Scientist: The target is a peptidase M15C domain-containing protein, with this sequence: MTLREKQSLFLKNFALLILWAFEQGYEVTAGELLRTDQQHAWNIAHGKSKADRSKHQDKLAGDLNLFIGGKYVTDSTAHAPLGKYWKSLHPQNRWGGDFKGFVDGNHYEML

The starting nanobody, numbered sequentially along its chain, is: EVQLVESGGGVVQPGGSLRLSCVASRITYRLGAMAWYRQTPGNQRDWLATIARDGFAAYADSVKGRFTVSRDNAKNTVYLQMNSLRPEDTALYYCRDFIKGYWGQGTLVTVSS

This is the structural model for those sequences.
């Protein structure tokens, strides 16, 4: 699968996740999709990322902000059903709540 | 205003089972995604399980294989089946609504010989 084909499949599955979440009664807004190389370098320098490269730089990641009762949720475990659903959509899908070191429950990616 | 009402707590021997229920106080409030938490004195509430409206569920590692969350949407009710209970499962158990963020008052589960 080419990079472009992966990017298209990622975006389709990300849309499916969003629609499923609303059907279940979740309230989400979009976070970051594309991260530029310059922004990633800034994130490393400011302790917001430890990885040399993020899937956001390849257009293979997206973030969802979750709200409960109108309040933004920082607890990654609140995303757990969305994370499990995301992983069910494709074997290469990874959820940031499962990451070692830098747990990020908002983060959804395709390898 | 809606309140969530947990029930089914009690005292049980190690290895025993309990089934908790959670309902909304107003019949017209349709439950969405719902979660179960538990709390011991002096600690934060620990997430245990979440069930989506369509029945899709996720579990904390500490309860996988022992606890099962389920729902009956016709009765507007969510359940937590707890099997193979251990003394460390002793806690106050809460349900939480993910649409409005309502909490219940909790139901006490005590596991002791």
């Amino acid at each position: 699968m080419t990079l472009r084909e992966k990017q298209s499949l990622f975006l389709k599955n990300f849309a499916l996740l969003i629609l499923w979440a609303f059907e279940q009664g979740y309230e989400v807004t979009a976070g970051e999709l594309l991260r530029t190389d310059q922004q990633h370098a800034w994130n490393i320098a400011h302790g917001k990322s430890k990885a040399d490269r993020s899937k956001h730089q390849d257009k293979l990641a997206g973030d969802l902000n979750l709200f409960i009762g109108g309040k933004y949720v920082t607890d990654s475990t609140a995303h757990a059903p969305l994370g499990k659903y995301w992983k069910s959509l494709h074997p290469q899908n990874r959820w940031g709540g499962d990451f070692k070191g830098f747990v990020d429950g908002n983060h959804y990616e395709m390898l | 205003e809606v309140q969530l009402v947990e029930s089914g707590g009690g005292v049980v021997q190690p290895g025993g089972s309990l089934r908790l229920s959670c309902v909304a106080s107003r019949i017209t409030y349709r439950l969405g995604a719902m979660a179960w938490y538990r709390q011991t004195p002096g600690n934060q509430r620990d997430w245990l399980a979440t069930i989506a409206r369509d029945g899709f569920a996720a579990y904390a590692d500490s309860v996988k294989g022992r606890f099962t969350v389920s729902r009956d949407n016709a009765k507007n009710t969510v359940y937590l089946q707890m099997n193979s209970l251990r003394p460390e499962d002793t806690a106050l158990y809460y349900c939480r609504d993910f649409i409005k963020g309502y909490w219940g008052q909790g139901t006490l589960v005590t596991v002791s010989s």

Colleague: All structures and binding outcomes here are computational predictions, and none has been measured.

Scientist: What happens on changing the binder's arginine 53 to histidine? In CDR2, it lies against target Gln24 and hydrogen bonds to it and to the Glu23 backbone.

Colleague: That is predicted to be severely damaging. No reliable binding arrangement emerges, perhaps because histidine lacks arginine's reach toward that backbone.

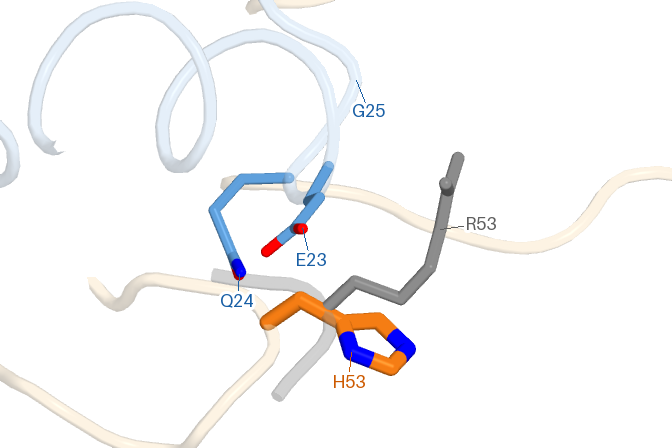
Arginine 53 to histidine near target Glu23 and Gln24, with the old side chain gray, the new one orange and target residues blue. Dashes in these pictures mark polar contacts in a single prediction; the description keeps to bonds found in a majority of the models.

Scientist: How about leucine 31 to isoleucine with phenylalanine 98 to alanine? Leu31 in CDR1 has no steady contact, while Phe98 in CDR3 rests against target Tyr26, Ile68 and Ala78.

Colleague: The pair is predicted to be advantageous and becomes the best design so far. Ile31 still lacks steady contact, and Ala98 only grazes Tyr26 and Ile68. Binder Ile99 gains target Tyr26, while binder Ala33 loses its backbone bond to target Gln24. Removing the ring may let CDR3 settle differently, but neither swap can be credited alone.

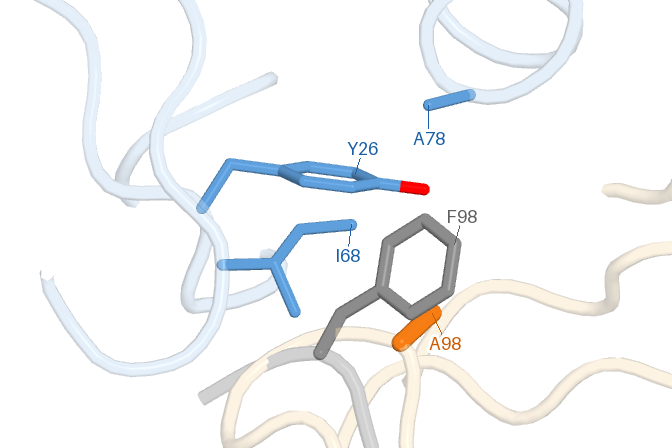
Phenylalanine 98 to alanine, with target Tyr26, Ile68 and Ala78.

Scientist: From there, what about alanine 58 to glutamine plus lysine 100 to asparagine? Ala58 meets target Ala80, Pro81 and Lys84, and Lys100 brushes target Ile68 and Gly69.

Colleague: Heavy damage is predicted, with no dependable placement of the binder. Glutamine may crowd that target helix, though the other swap could contribute.

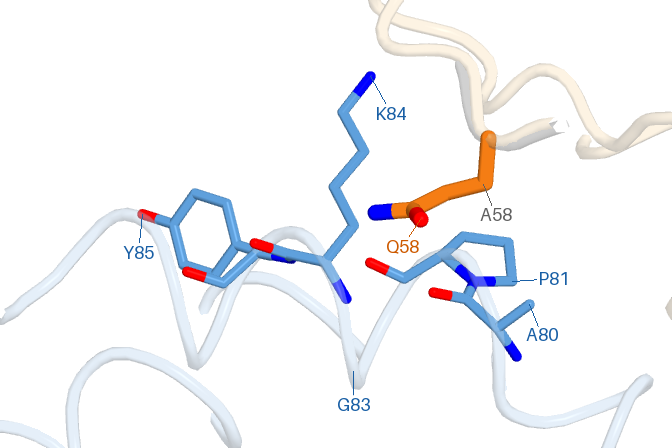
Alanine 58 to glutamine, overlaid on the earlier pose near target Ala80, Pro81 and Lys84.

Scientist: And arginine 53 to serine? In the best design so far, the arginine touches target Gln24 and bonds to it through its own backbone.

Colleague: This mutant is predicted to be very damaging, and its docking is uncertain. Serine could make the same backbone bond, so the side chain's cover over Gln24 probably matters.

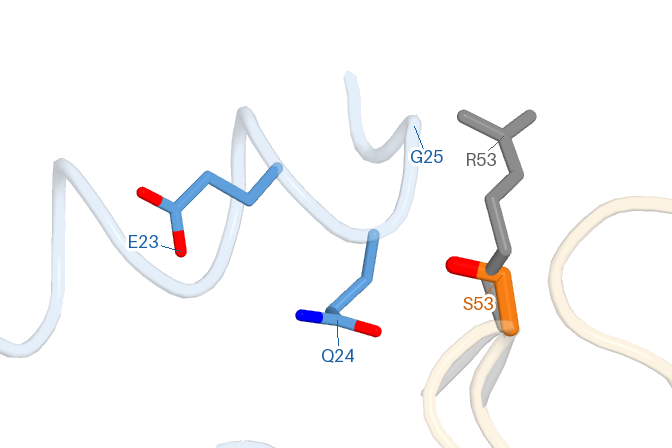
Arginine 53 to serine, overlaid on the earlier pose near target Glu23 and Gln24.

Scientist: Suppose we combine alanine 33 to phenylalanine and isoleucine 99 to threonine. Ala33 touches target Tyr26, while Ile99 touches target Gly25 and Tyr26 and bonds backbone to backbone with Gly69.

Colleague: Together they are predicted to be strongly damaging, leaving no credible complex. The ring may not fit, or threonine may give up useful nonpolar contact.

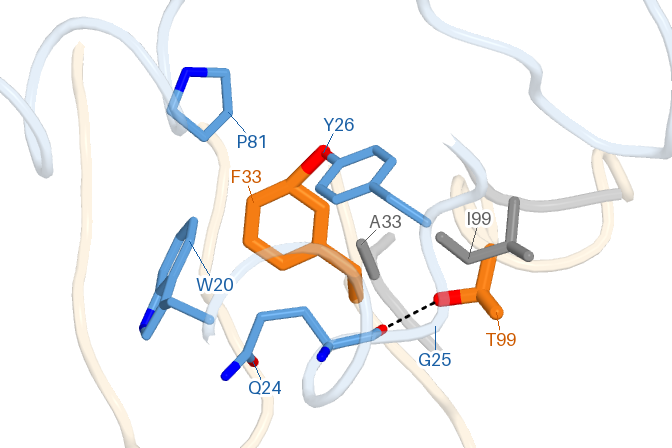
Alanine 33 to phenylalanine and isoleucine 99 to threonine, near target Gln24, Gly25 and Tyr26.

Scientist: What of alanine 98 to glutamate, where the alanine only skims target Tyr26 and Ile68?

Colleague: The swap is predicted to be advantageous, giving a new best design so far. Glu98 just brushes Ile68, and binder Ala33 regains its backbone bond to target Gln24. No salt bridge appears, so the benefit may be indirect, with a polar side chain suiting the interface's edge.

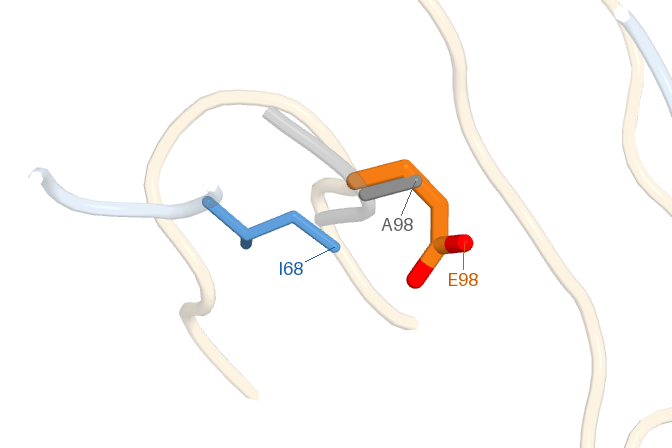
Alanine 98 to glutamate, beside target Ile68.

Scientist: How does phenylalanine 56 to arginine fare? That CDR2 ring lies against target Trp20, Lys84 and Tyr85.

Colleague: It is predicted to be highly damaging, and the binder finds no convincing position. A positive charge probably sits poorly between aromatic rings and a lysine.

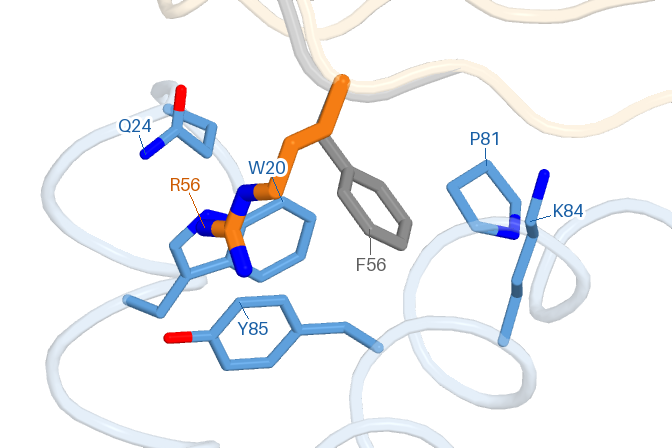
Phenylalanine 56 to arginine, overlaid on the earlier pose near target Trp20, Lys84 and Tyr85.

Scientist: What about alanine 33 to proline? The alanine touches target Tyr26 and shares a backbone hydrogen bond with target Gln24.

Colleague: Proline is predicted to be advantageous, and this becomes the best design so far. Lacking an amide hydrogen, it cannot donate a backbone bond, but it nestles against both Gln24 and Tyr26. Binder Ile99 loses Tyr26. A compact ring that fills the space and stiffens the backbone may outweigh those losses.

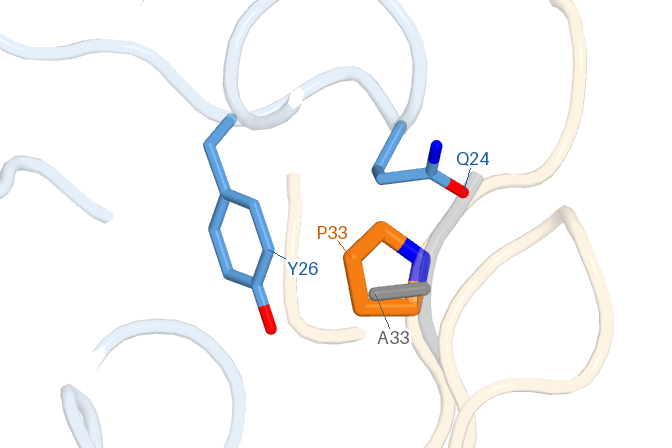
Alanine 33 to proline, with target Gln24 and Tyr26.

Scientist: Then take proline 33 to tryptophan with alanine 58 to valine. Pro33 meets target Gln24 and Tyr26, and Ala58 meets target Ala80, Pro81 and Lys84.

Colleague: The prediction is severely damaging, with no trustworthy arrangement. Both swaps add bulk at close contacts, so crowding is plausible at either.

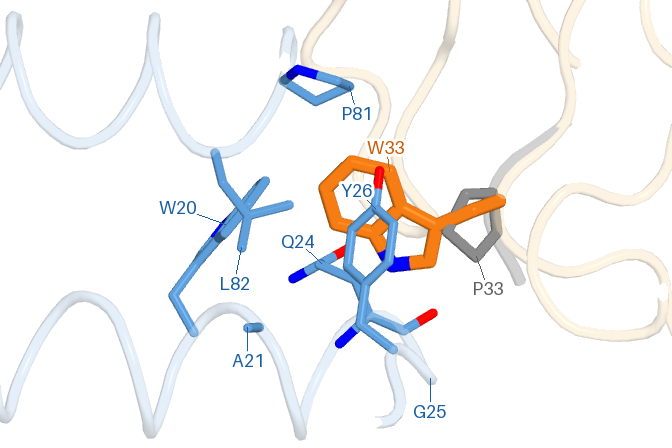
Proline 33 to tryptophan, overlaid on the earlier pose near target Gln24 and Tyr26.

Scientist: And glycine 101 to phenylalanine? This CDR3 glycine hardly reaches target Ile68.

Colleague: That is predicted to be damaging. The ring does settle against Ile68, but binder Arg96 loses its contact there. Phenylalanine may merely displace a neighbor while restricting a flexible backbone.

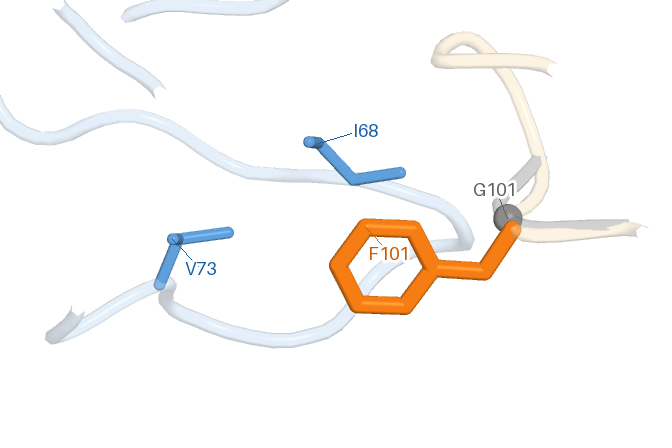
Glycine 101 to phenylalanine, with target Ile68 and Val73.

Scientist: What does arginine 53 to phenylalanine do? Here the arginine bonds to the target's Glu23 backbone, besides touching and bonding to Gln24.

Colleague: It is predicted to be damaging, though less drastically than histidine or serine in their designs. Phe53 keeps the Gln24 contacts, binder Arg30 takes over bonding to Glu23, and binder Arg96 loses target Ile68. A large ring seems to replace arginine's surface, but not its polar tip.

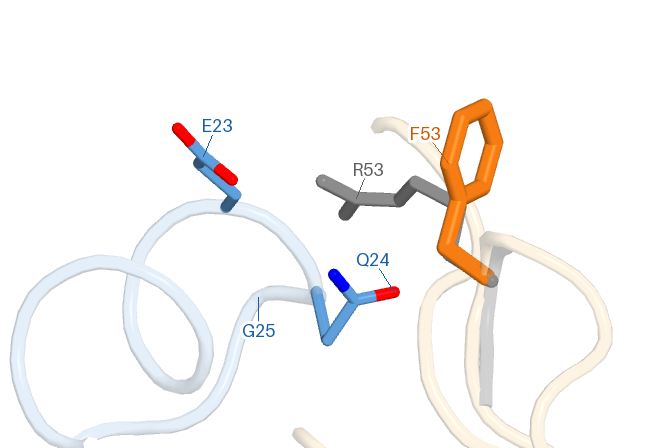
Arginine 53 to phenylalanine, with target Glu23 and Gln24.

Scientist: How about glutamate 98 to glutamine, given glutamate's faint contact with target Ile68?

Colleague: This is predicted to be tolerated, with no real change, so Glu98 stays. Glutamine grazes target Phe67 and Ile68, while binder Ala58 loses target Lys84 and binder Arg96 loses Ile68. The negative charge appears unnecessary.

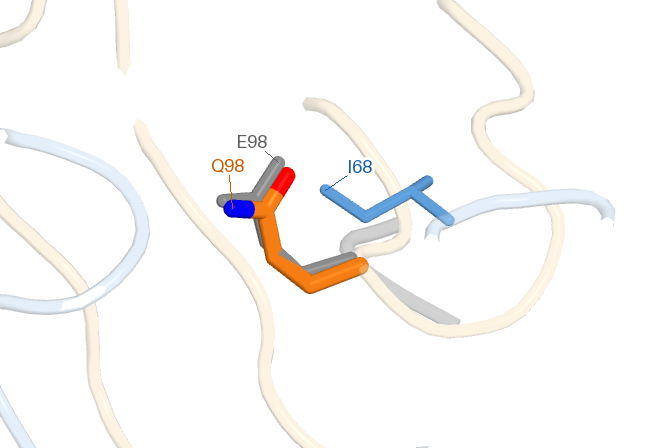
Glutamate 98 to glutamine, beside target Ile68.

Scientist: What if we pair alanine 52 to aspartate with aspartate 54 to lysine? In CDR2, Ala52 rests against target Trp20 and Gln24, and Asp54 hydrogen bonds to both.

Colleague: The mutant is predicted to be greatly damaging and cannot be placed reliably. Aspartate may bury a charge, and lysine's side chain cannot accept hydrogen bonds. Either could be responsible.

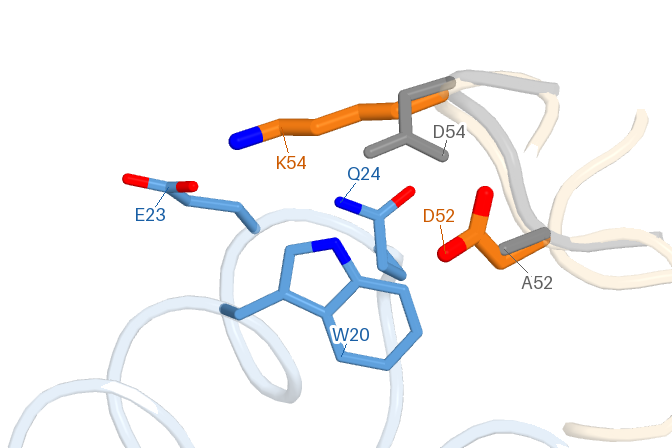
Alanine 52 to aspartate and aspartate 54 to lysine, overlaid on the earlier pose near target Trp20 and Gln24.

Scientist: And threonine 50 to alanine, where the CDR2 threonine leans on target Pro81?

Colleague: Small as it is, the swap is predicted to be very damaging. Alanine scarcely reaches Pro81, and binder Arg53 loses its bond to target Glu23. A gap here may loosen the loop's fit.

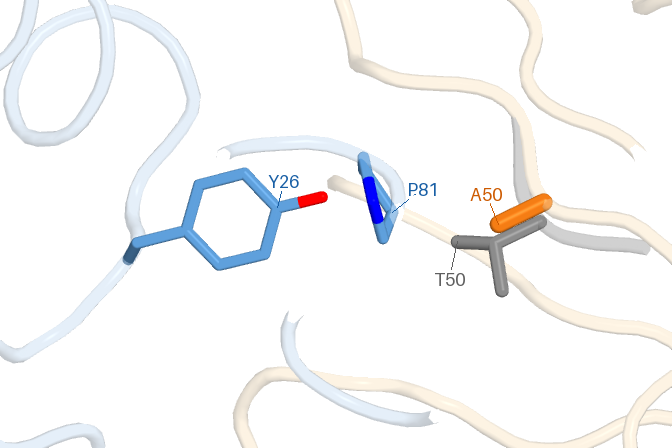
Threonine 50 to alanine, with target Tyr26 and Pro81.

Scientist: What about aspartate 54 to proline? The aspartate bonds to target Trp20 and Gln24, the latter through its backbone too.

Colleague: Severe damage is predicted, and no clear binding mode remains. Proline lacks both the carboxylate and the amide hydrogen, so it probably dismantles that network and may distort the turn.

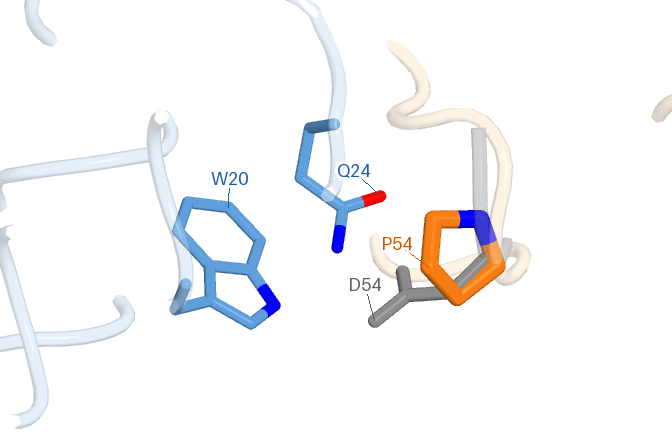
Aspartate 54 to proline, overlaid on the earlier pose near target Trp20 and Gln24.

Scientist: How does phenylalanine 56 to valine compare, with the ring touching target Trp20, Lys84 and Tyr85?

Colleague: Valine is predicted to be tolerated, with no gain, so Phe56 stays. It keeps Trp20 and Lys84 but misses Tyr85. Nearby, binder Asp54 settles against Trp20 and binder Arg53 bonds to the target's Gln24 backbone, while binder Ala58 loses target Pro81 and Lys84. Considering arginine's outcome, nonpolar character seems more important than a ring.

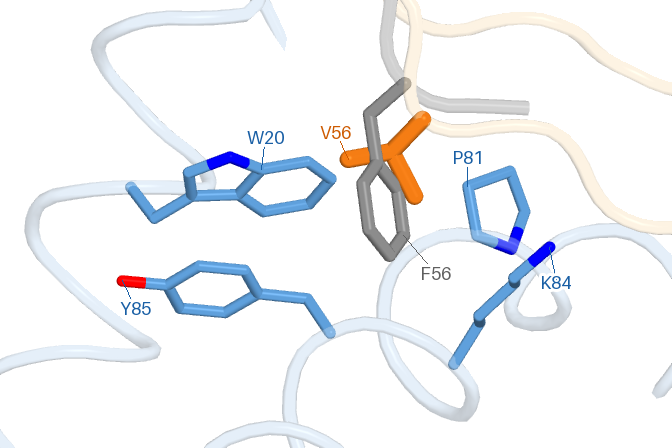
Phenylalanine 56 to valine, with target Trp20, Lys84 and Tyr85.

Scientist: And threonine 50 to methionine, at that contact with target Pro81?

Colleague: It is predicted to be strongly damaging. Met50 still touches Pro81 and binder Ile99 regains target Tyr26, but binder Trp47 and Ala58 lose target Thr77 and Ala80 respectively, and binder Ala57 loses its bond to target Lys84. Methionine may push the helix away, where alanine falls short.

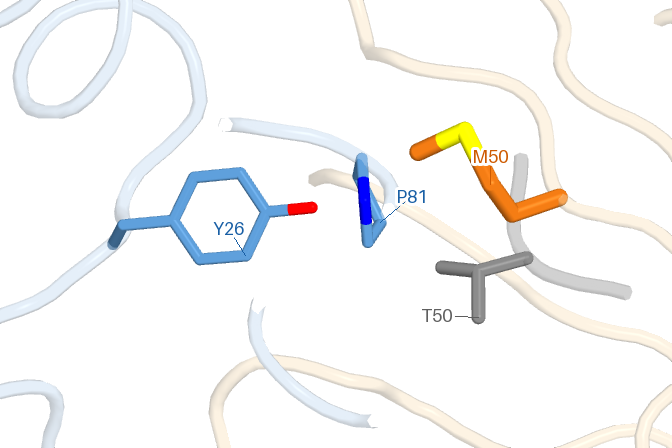
Threonine 50 to methionine, with target Tyr26 and Pro81.

Scientist: Which design is best overall?

Colleague: The one carrying Ile31, Pro33 and Glu98, which has a confidently modelled interface and is predicted to be far better than the start: EVQLVESGGGVVQPGGSLRLSCVASRITYRIGPMAWYRQTPGNQRDWLATIARDGFAAYADSVKGRFTVSRDNAKNTVYLQMNSLRPEDTALYYCRDEIKGYWGQGTLVTVSS

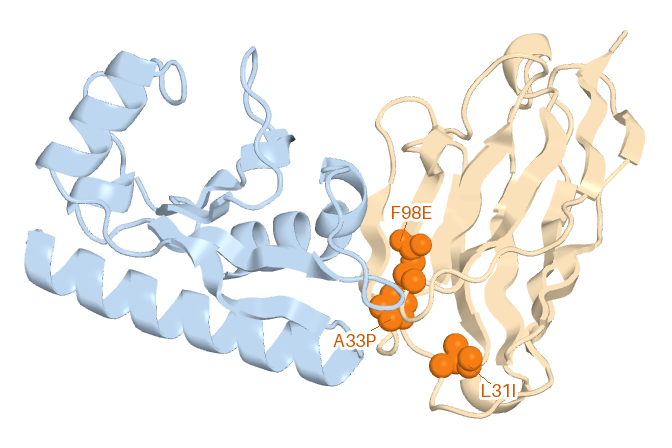
The final complex, with the target pale blue, the binder pale orange and side chains differing from the start as orange spheres.

Scientist: What does this target want from a binder?

Colleague: The predictions favor an interface carried mainly by CDR2. Binder Arg53 supplies length and a polar tip at target Glu23 and Gln24, Asp54 bonds to target Trp20 and Gln24, and position 56 suits a nonpolar side chain. Against target Pro81, position 50 favors threonine over something smaller or longer.

They also favor compact proline at binder position 33, against target Gln24 and Tyr26, and glutamate or glutamine at 98. Keeping Ala52, Ala58 and Ile99 looks prudent, though the evidence comes only from paired swaps. The changes to avoid are positive charge at 56, proline at 54, a bulky ring at 101 and probably large side chains at 33 and 58.